Side-chain swaps in a minibinder for a putative alpha/beta hydrolase

The target is a putative hydrolase or acyltransferase of the alpha/beta superfamily, possibly just one domain of it. The site spans the edge of its beta sheet and the neighbouring helices.

Target sequence: MSIPFLMETAKAVLQLAGIQRFHLCGHSMGGLTALMLAHEDPSRVVSFIDIEGNVAPEDCFLSRQVITYHSDDPEVFFEAFVQRVRSSKEFSSALYSASLRHKVRVGAVRGIFESMVDLSDNVDIMTKFLSLPFPRMFMYGEQNASLSYLGHLKANGVELAEIPHS

Starting binder, 79 residues: SSSDDTDYIFVFGSLSREELVEIAEAIARFTGLDPRLIQPSFRNGNRVFPSIFALAPRFPPDLTDDIAELLERRLRESR

Predicted complex (target, then binder):
Amino acid sequence: MSIPFLMETAKAVLQLAGIQRFHLCGHSMGGLTALMLAHEDPSRVVSFIDIEGNVAPEDCFLSRQVITYHSDDPEVFFEAFVQRVRSSKEFSSALYSASLRHKVRVGAVRGIFESMVDLSDNVDIMTKFLSLPFPRMFMYGEQNASLSYLGHLKANGVELAEIPHS
Amino acid sequence: SSSDDTDYIFVFGSLSREELVEIAEAIARFTGLDPRLIQPSFRNGNRVFPSIFALAPRFPPDLTDDIAELLERRLRESR
């Protein structure tokens, strides 16, 4: 399981749906999938909404930690990851890790996170986001109001929306 | 159905109903859609794949079943 695999799955769904043009929205781990799709085929996209998704390498703060865990057992890997994040001083990180088991199958987490890090570091996702030729919105939780790139997004025509409780 | 229907929002990720309620007004203002339409048109129970939903009332009824079947196939192919 990886972001490229999720992209191919999403393309298959969009083809099955047969809808010519649509708005795209990506939430969290799905944000990178949606961004890459919007970049690949912009003619079908009316607008793009990114909800707490990756737009820069620093957004991989939690997912980058996968490189420190060397277990073949997905449950051992996941528990080690959750325990490290639980000790984090950042409230949003602890809340995210506590909810992750309910949102993603444990066996898929490692492959998704490894591919998120690779794409965020090596594919220039900020440039891809800012170059999209349709309206763009970036939503972030109020606890993330200090993200260093928010001013840059706004200066480049991205509409910002703050979520009171993320 | 129409091939150029702009009432649809395809969402990739894991949005809960509670999270969607919190952001629905912002989405409606940004997209120009009626905020009463910002709700899931179908639900999948697969926690591995992005939540995929459309907000249009014209979403074909059997398409949800076909999408669910496709997602289950892709899940079996994943490792």

All structures and outcomes here are computed, and none has been checked by experiment.

At the start, the binder's first strand pairs with target H23, C25 and H27. Its first helix lies across the target's sheet, and its second runs along the target helix spanning F5 to A17. Each variant adds one or more swaps to the incumbent, the best design so far, and is compared with it.

Does F12I raise binding?

Prediction: It doesn't; binding is flat. Binder F12, on the first strand, reaches target A10, L14, L24, G30, A34 and L37. The smaller isoleucine keeps L24, G30 and A34, adds T33 and preserves the backbone hydrogen bonds to C25 and H27. The ring appears dispensable here.

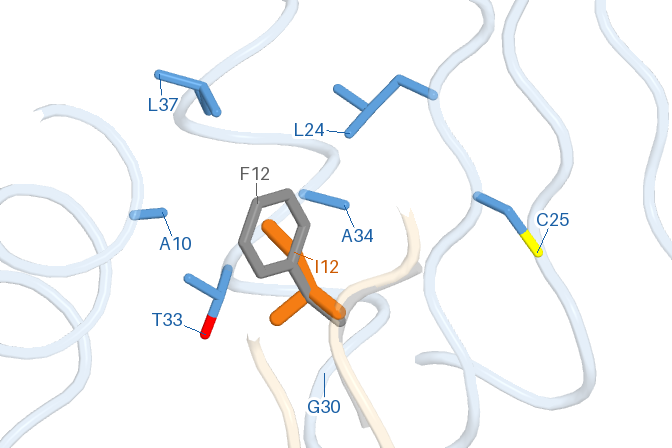
F12I near target L24, G30, T33 and A34, with the old side chain gray, the new one orange and target residues blue. The close-ups each come from a single predicted structure, whose polar contacts are dashed; the text goes by what most predictions agree on, which may be fewer bonds.

What does F49W do to affinity for the target?

Prediction: It leaves it about the same. Binder F49, on the third strand, rests against target L6. Tryptophan gives that up and only grazes target K103, which suggests that the L6 contact contributes little.

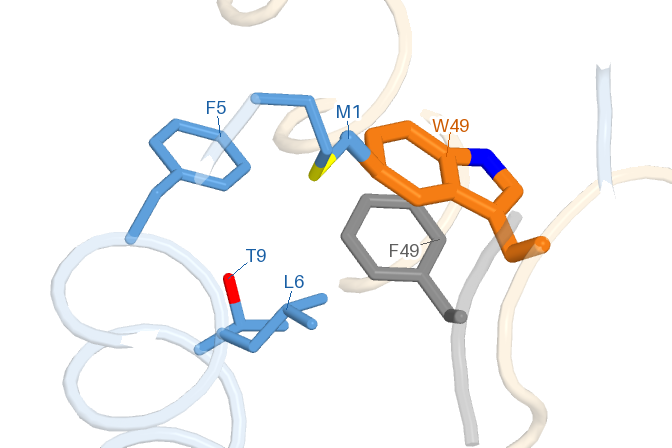
F49W with target M1, F5, L6 and T9.

With I23M/I27W/E77A, would the binder hold the target more firmly?

Prediction: No, less firmly. In the binder's first helix, M23 keeps target M139 but trades I163 for C25 and I51. Binder W27 keeps target I49, adds H23, L24 and C25, and hydrogen-bonds to S47. In the second helix, A77 loses a faint touch on target F5. The bulky tryptophan may crowd the paired strands, but no swap can be singled out.

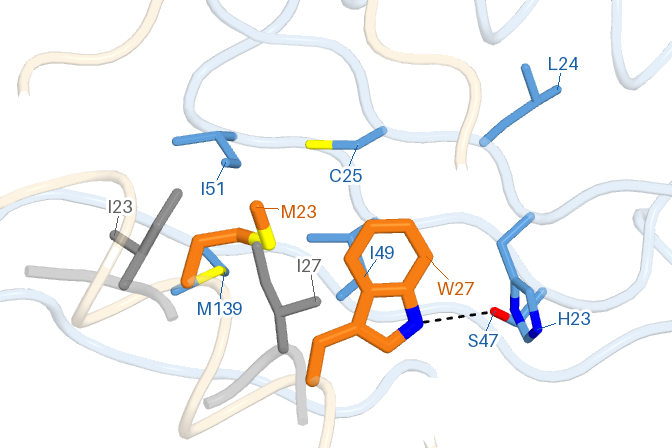
I27W and I23M among target H23, C25, S47, I49 and M139.

Does D4E strengthen binding?

Prediction: It doesn't; binding barely moves. Binder D4, in the opening loop, only brushes target Q20 and R21. Glutamate keeps the charge and finds no lasting partner, so little seems at stake here.

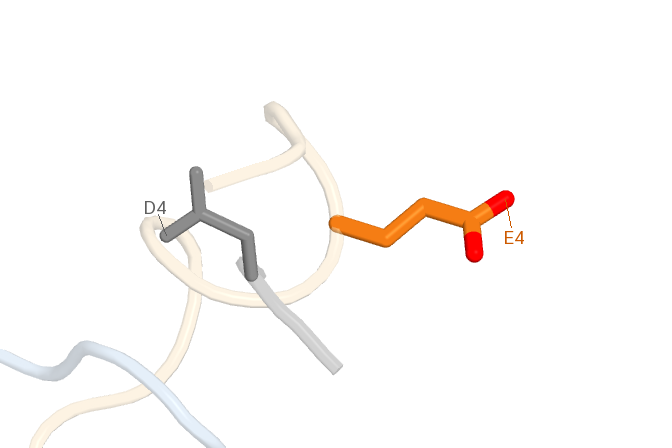
D4E, with the old binder laid onto the new pose and no target residue near enough to draw.

How does A26M/F49L/S78F affect affinity?

Prediction: It leaves it much as it was. In the binder's first helix, M26 skims more of the target than alanine does, around M137 and I163, without settling. Binder L49 leaves target L6 for M29, V104 and I112, while F78, ending the second helix, meets the same target M1 and F5 as serine. These hydrophobic changes bring no net benefit.

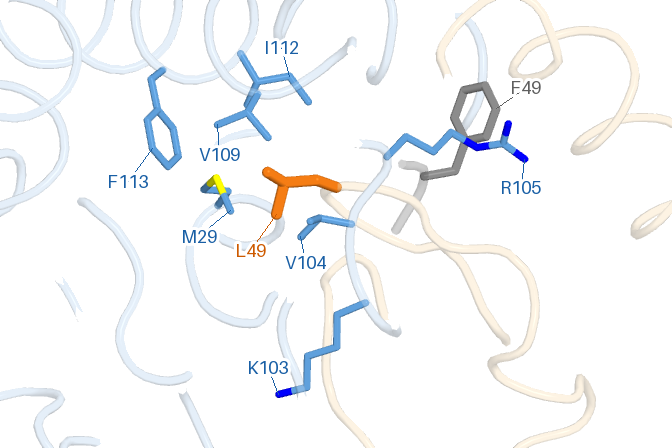
F49L near target M29, V104 and I112, with the old binder laid onto the new pose.

Would D4I/F30D/R74E give the binder a firmer hold?

Prediction: No, a far weaker one. The complex cannot be placed reliably, so only the old contacts offer clues. Binder D4 is peripheral, but F30, in the first helix, covers target S47, I49, P135, R136, M137 and E159. Aspartate would put a charge on that partly hydrophobic patch, near an acid. Binder R74, in the second helix, hydrogen-bonds to target T9 and the backbone of F5, which glutamate is unlikely to reproduce. Either swap could be costly.

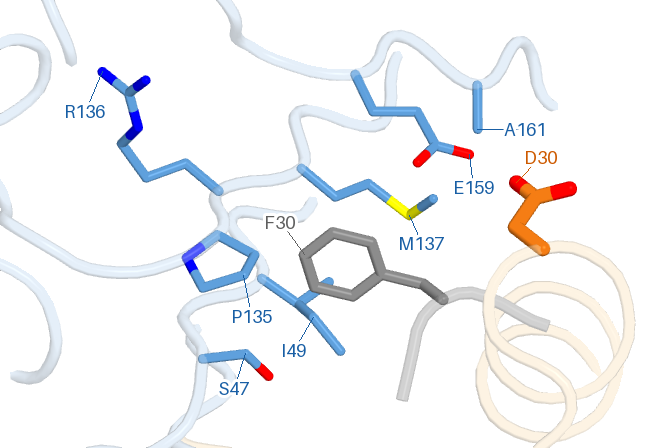
F30D near target I49, P135, M137 and E159, with the variant laid onto the earlier design's pose.

Does P50R improve binding?

Prediction: It doesn't; binding holds level. Binder P50, in a loop, touches target L6, whereas arginine makes no lasting contact. Binder F12 also lets go of target A34 and L37. As with F49W, leaving target L6 seems to cost little.

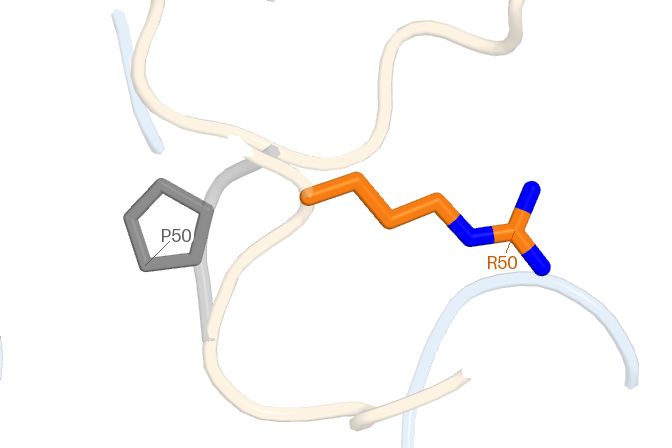
P50R, with the old binder laid onto the new pose and no target residue within drawing range.

What happens to affinity with D4W/I9Y/L70V?

Prediction: It falls sharply. The pose shifts, and binder W4 finds no partner. On the first strand, I9 lies against target H23, a contact that tyrosine loses. In the second helix, L70 nestles among target A12, V13 and L16, which the shorter valine scarcely reaches. Both sites plausibly need a well-fitted aliphatic side chain, though their effects cannot be separated.

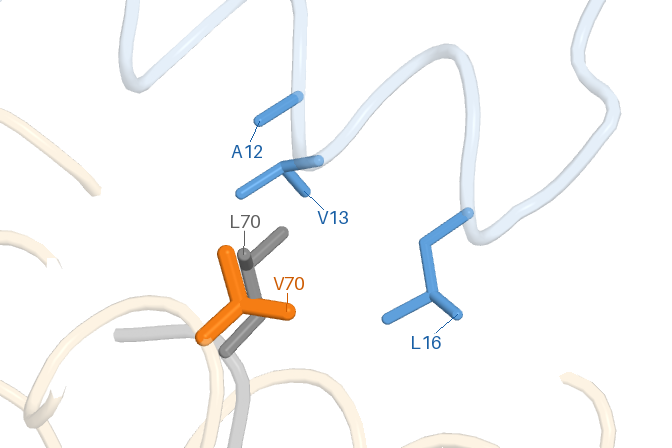
L70V facing target A12, V13 and L16.

With S14R, would the binder grip more tightly?

Prediction: No, about as tightly as before. Binder S14, just past the first strand, hydrogen-bonds to target H27 through its backbone. Arginine does the same, which probably explains why the side chain matters little.

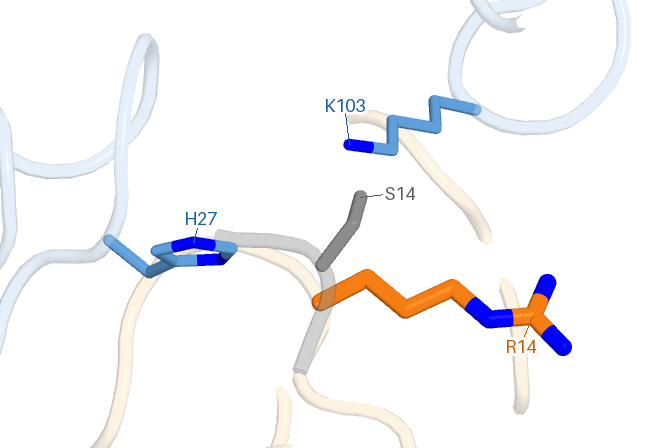
S14R beside target H27 and K103.

Does F12I/S16P/T64L raise binding?

Prediction: It does. Binder I12 again sits among target L24, G30, T33 and A34. In the following loop, S16 has no steady partner, whereas proline leans on target H27 and may stiffen the backbone. Position 64, in the binder's second helix, makes no lasting target contact before or after. Since F12I alone is neutral, the gain probably involves one or both of the other swaps. All three carry forward in the new incumbent.

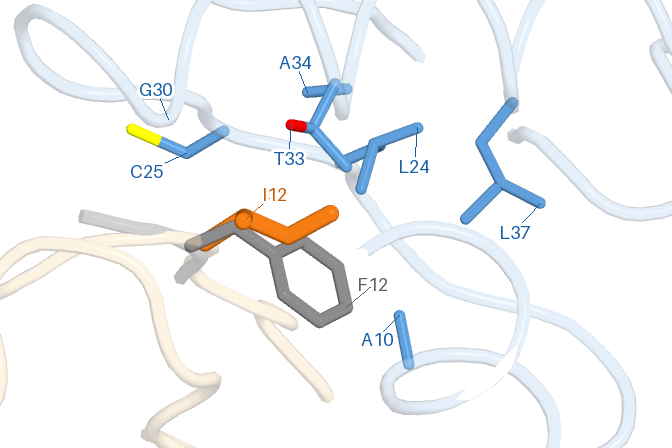
F12I with target L24, G30, T33 and A34.

What does L15I do to affinity?

Prediction: It leaves it essentially alone. In the incumbent, binder loop residue L15 only skims target C25, H27 and I51. Isoleucine loses those light touches, which appear to count for little.

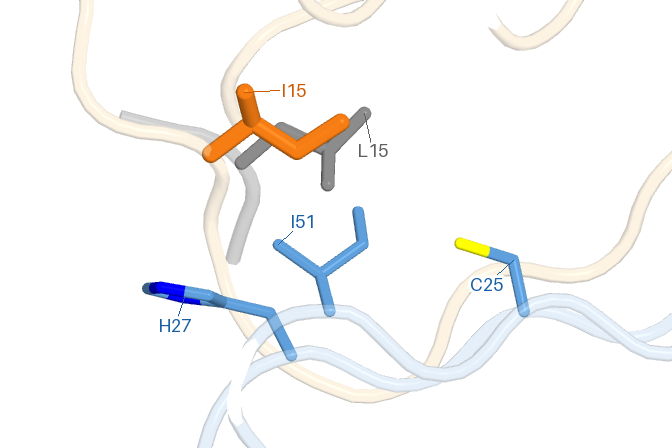
L15I near target C25, H27 and I51.

Would the binder hold on more firmly with F30L/I52F/D66H?

Prediction: No, less firmly. Binder L30 keeps most of phenylalanine's patch but misses target E159. Binder loop residue I52 touches target I19, which F52 does not, and in the second helix H66 only grazes the target L16 that D66 rests against. Contact thins at all three sites, so the cost may be shared.

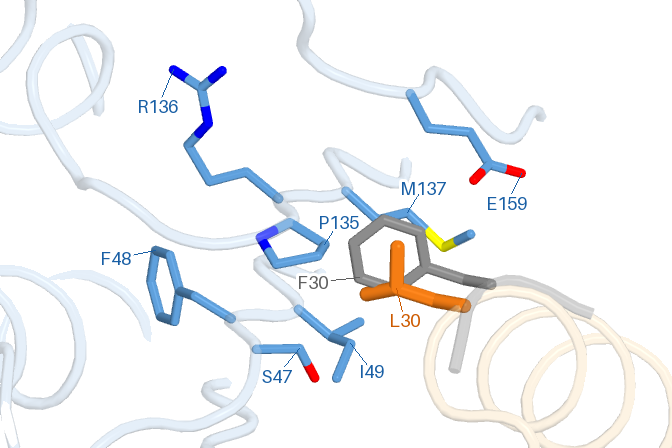
F30L over target S47, I49, P135, M137 and E159.

Does Y8Q increase binding?

Prediction: It doesn't; binding stays about even. Binder Y8, on the first strand, lies against target I19 and pairs its backbone with H23. Glutamine retains both interactions and adds target F22, so an aromatic ring seems unnecessary.

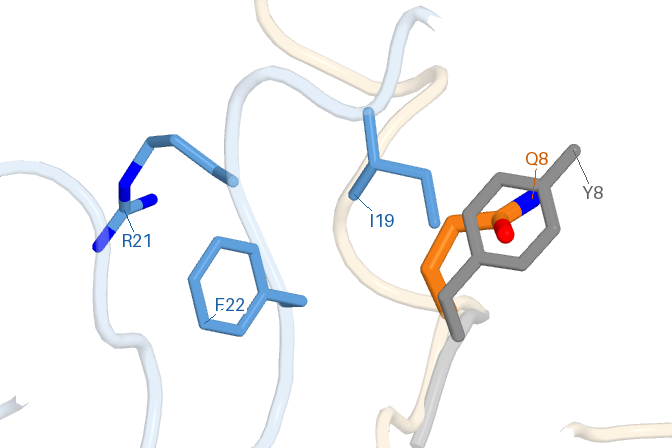
Y8Q alongside target I19, R21 and F22.

How does affinity respond to F10Y/F49Y/R79D?

Prediction: It hardly changes. On the binder's first strand, Y10 keeps phenylalanine's backbone pairing and its contacts with target A10, V13, L14 and L24, losing F22. Binder Y49 drops target M1, L6 and T9. At the binder's tip, D79 removes a positive charge near target R105 but hardly reaches it. Small gains and losses may cancel.

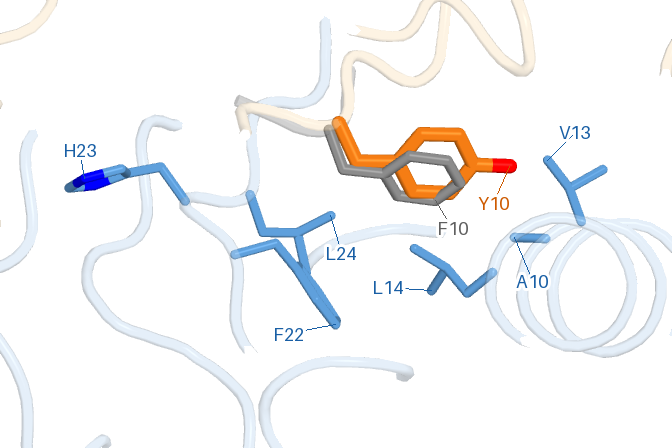
F10Y among target A10, V13, L14, F22 and L24.

With F10L, would the binder hold the target more firmly?

Prediction: Yes, more firmly. Leucine keeps target L14 and L24 and the backbone bonds to H23 and C25, while giving up A10, V13 and F22. Next door, binder I9 gains target C25. Despite touching less, a smaller side chain may let the strand seat better than either phenylalanine or tyrosine allows. F10L joins the incumbent.

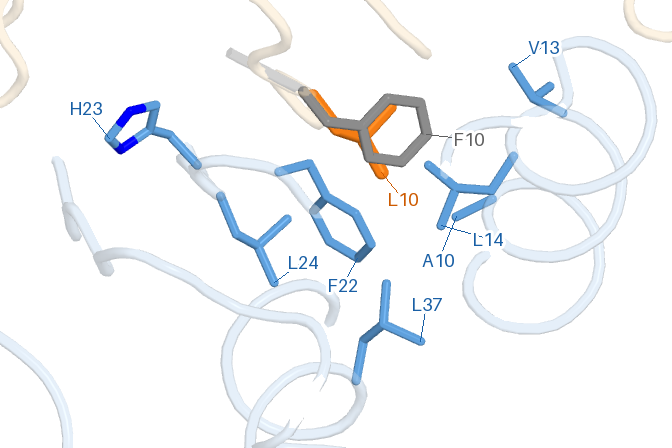
F10L with target A10, V13, L14, F22 and L24.

Does T6D/L10F/P16S enhance binding?

Prediction: It doesn't; it lowers it. In the binder's opening loop, T6 hydrogen-bonds to the backbone of target R21 and touches F22, H23 and V46. Aspartate trades this for a salt bridge to R21 and a backbone bond to H23. Binder F10 regains its wider contacts, S16 loses target H27, and the pose shifts. Undoing F10L could explain the decline, leaving the other swaps' effects uncertain.

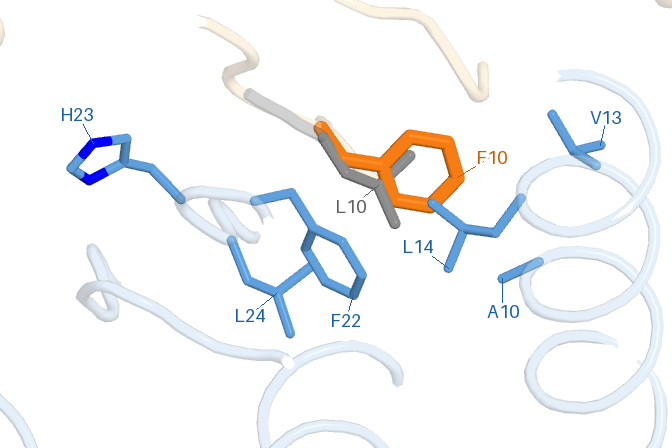
L10F near target A10, V13, L14 and L24, with the old binder laid onto the new pose.

What effect does Y8H have on affinity?

Prediction: It reduces it. Like tyrosine, binder H8 touches target I19 and pairs its backbone with H23. The contacts do not explain the loss, particularly as glutamine is tolerated here in an earlier incumbent.

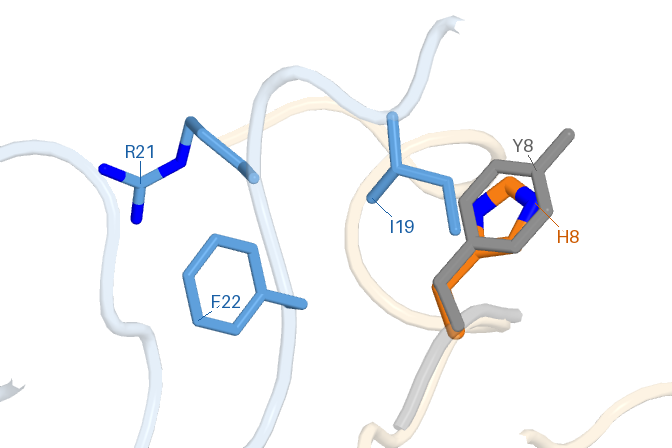
Y8H beside target I19, R21 and F22, with the old binder laid onto the new pose.

Would I23N tighten the binder's hold?

Prediction: No, it would loosen it. Binder I23, in the first helix, meets target M139 and I163. Asparagine keeps only M139, and neighbouring binder E22 loses target P164. A polar amide probably suits this greasy surface poorly.

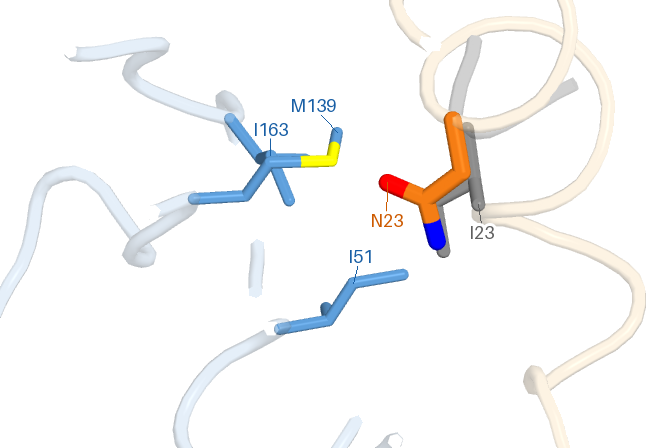
I23N facing target I51, M139 and I163.

The best design overall is the incumbent carrying F10L/F12I/S16P/T64L. It is predicted to bind far better than the start, and its interface is modelled with confidence.

Final binder: SSSDDTDYILVIGSLPREELVEIAEAIARFTGLDPRLIQPSFRNGNRVFPSIFALAPRFPPDLLDDIAELLERRLRESR

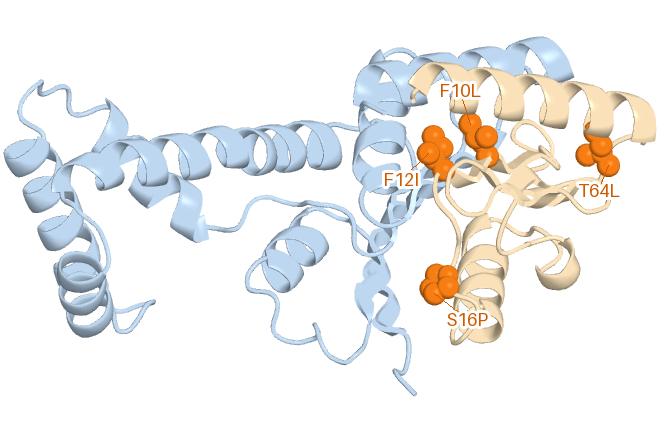
The whole final complex, with the target pale blue, the binder pale orange and side chains that differ from the start as orange spheres.

The predictions favor a binder whose first strand pairs with target H23, C25 and H27 and offers moderately sized aliphatic side chains. Leucine at binder position 10, against target L14 and L24, is the one swap that improves predicted binding by itself. Position 12 accepts isoleucine or phenylalanine. Proline at 16, against target H27, belongs to a favorable combination but is never tested alone.

On the flanks, the predictions favor keeping binder I23 against target M139 and I163. With less certainty, because these positions change only in groups, they favor I9 against target H23, I27 against I49, F30 on the patch around M137, L70 against V13 and L16, and R74 bonded to F5 and T9.

They argue against asparagine at binder position 23 and histidine at 8 and, more tentatively, against added bulk at 9 or 27, a shorter side chain at 70, and acids at 30 or 74. The swaps tried at binder positions 4, 14, 15, 49 and 50 offer no predicted gain. On this target, the fit of a side chain appears to matter more than how many residues it touches.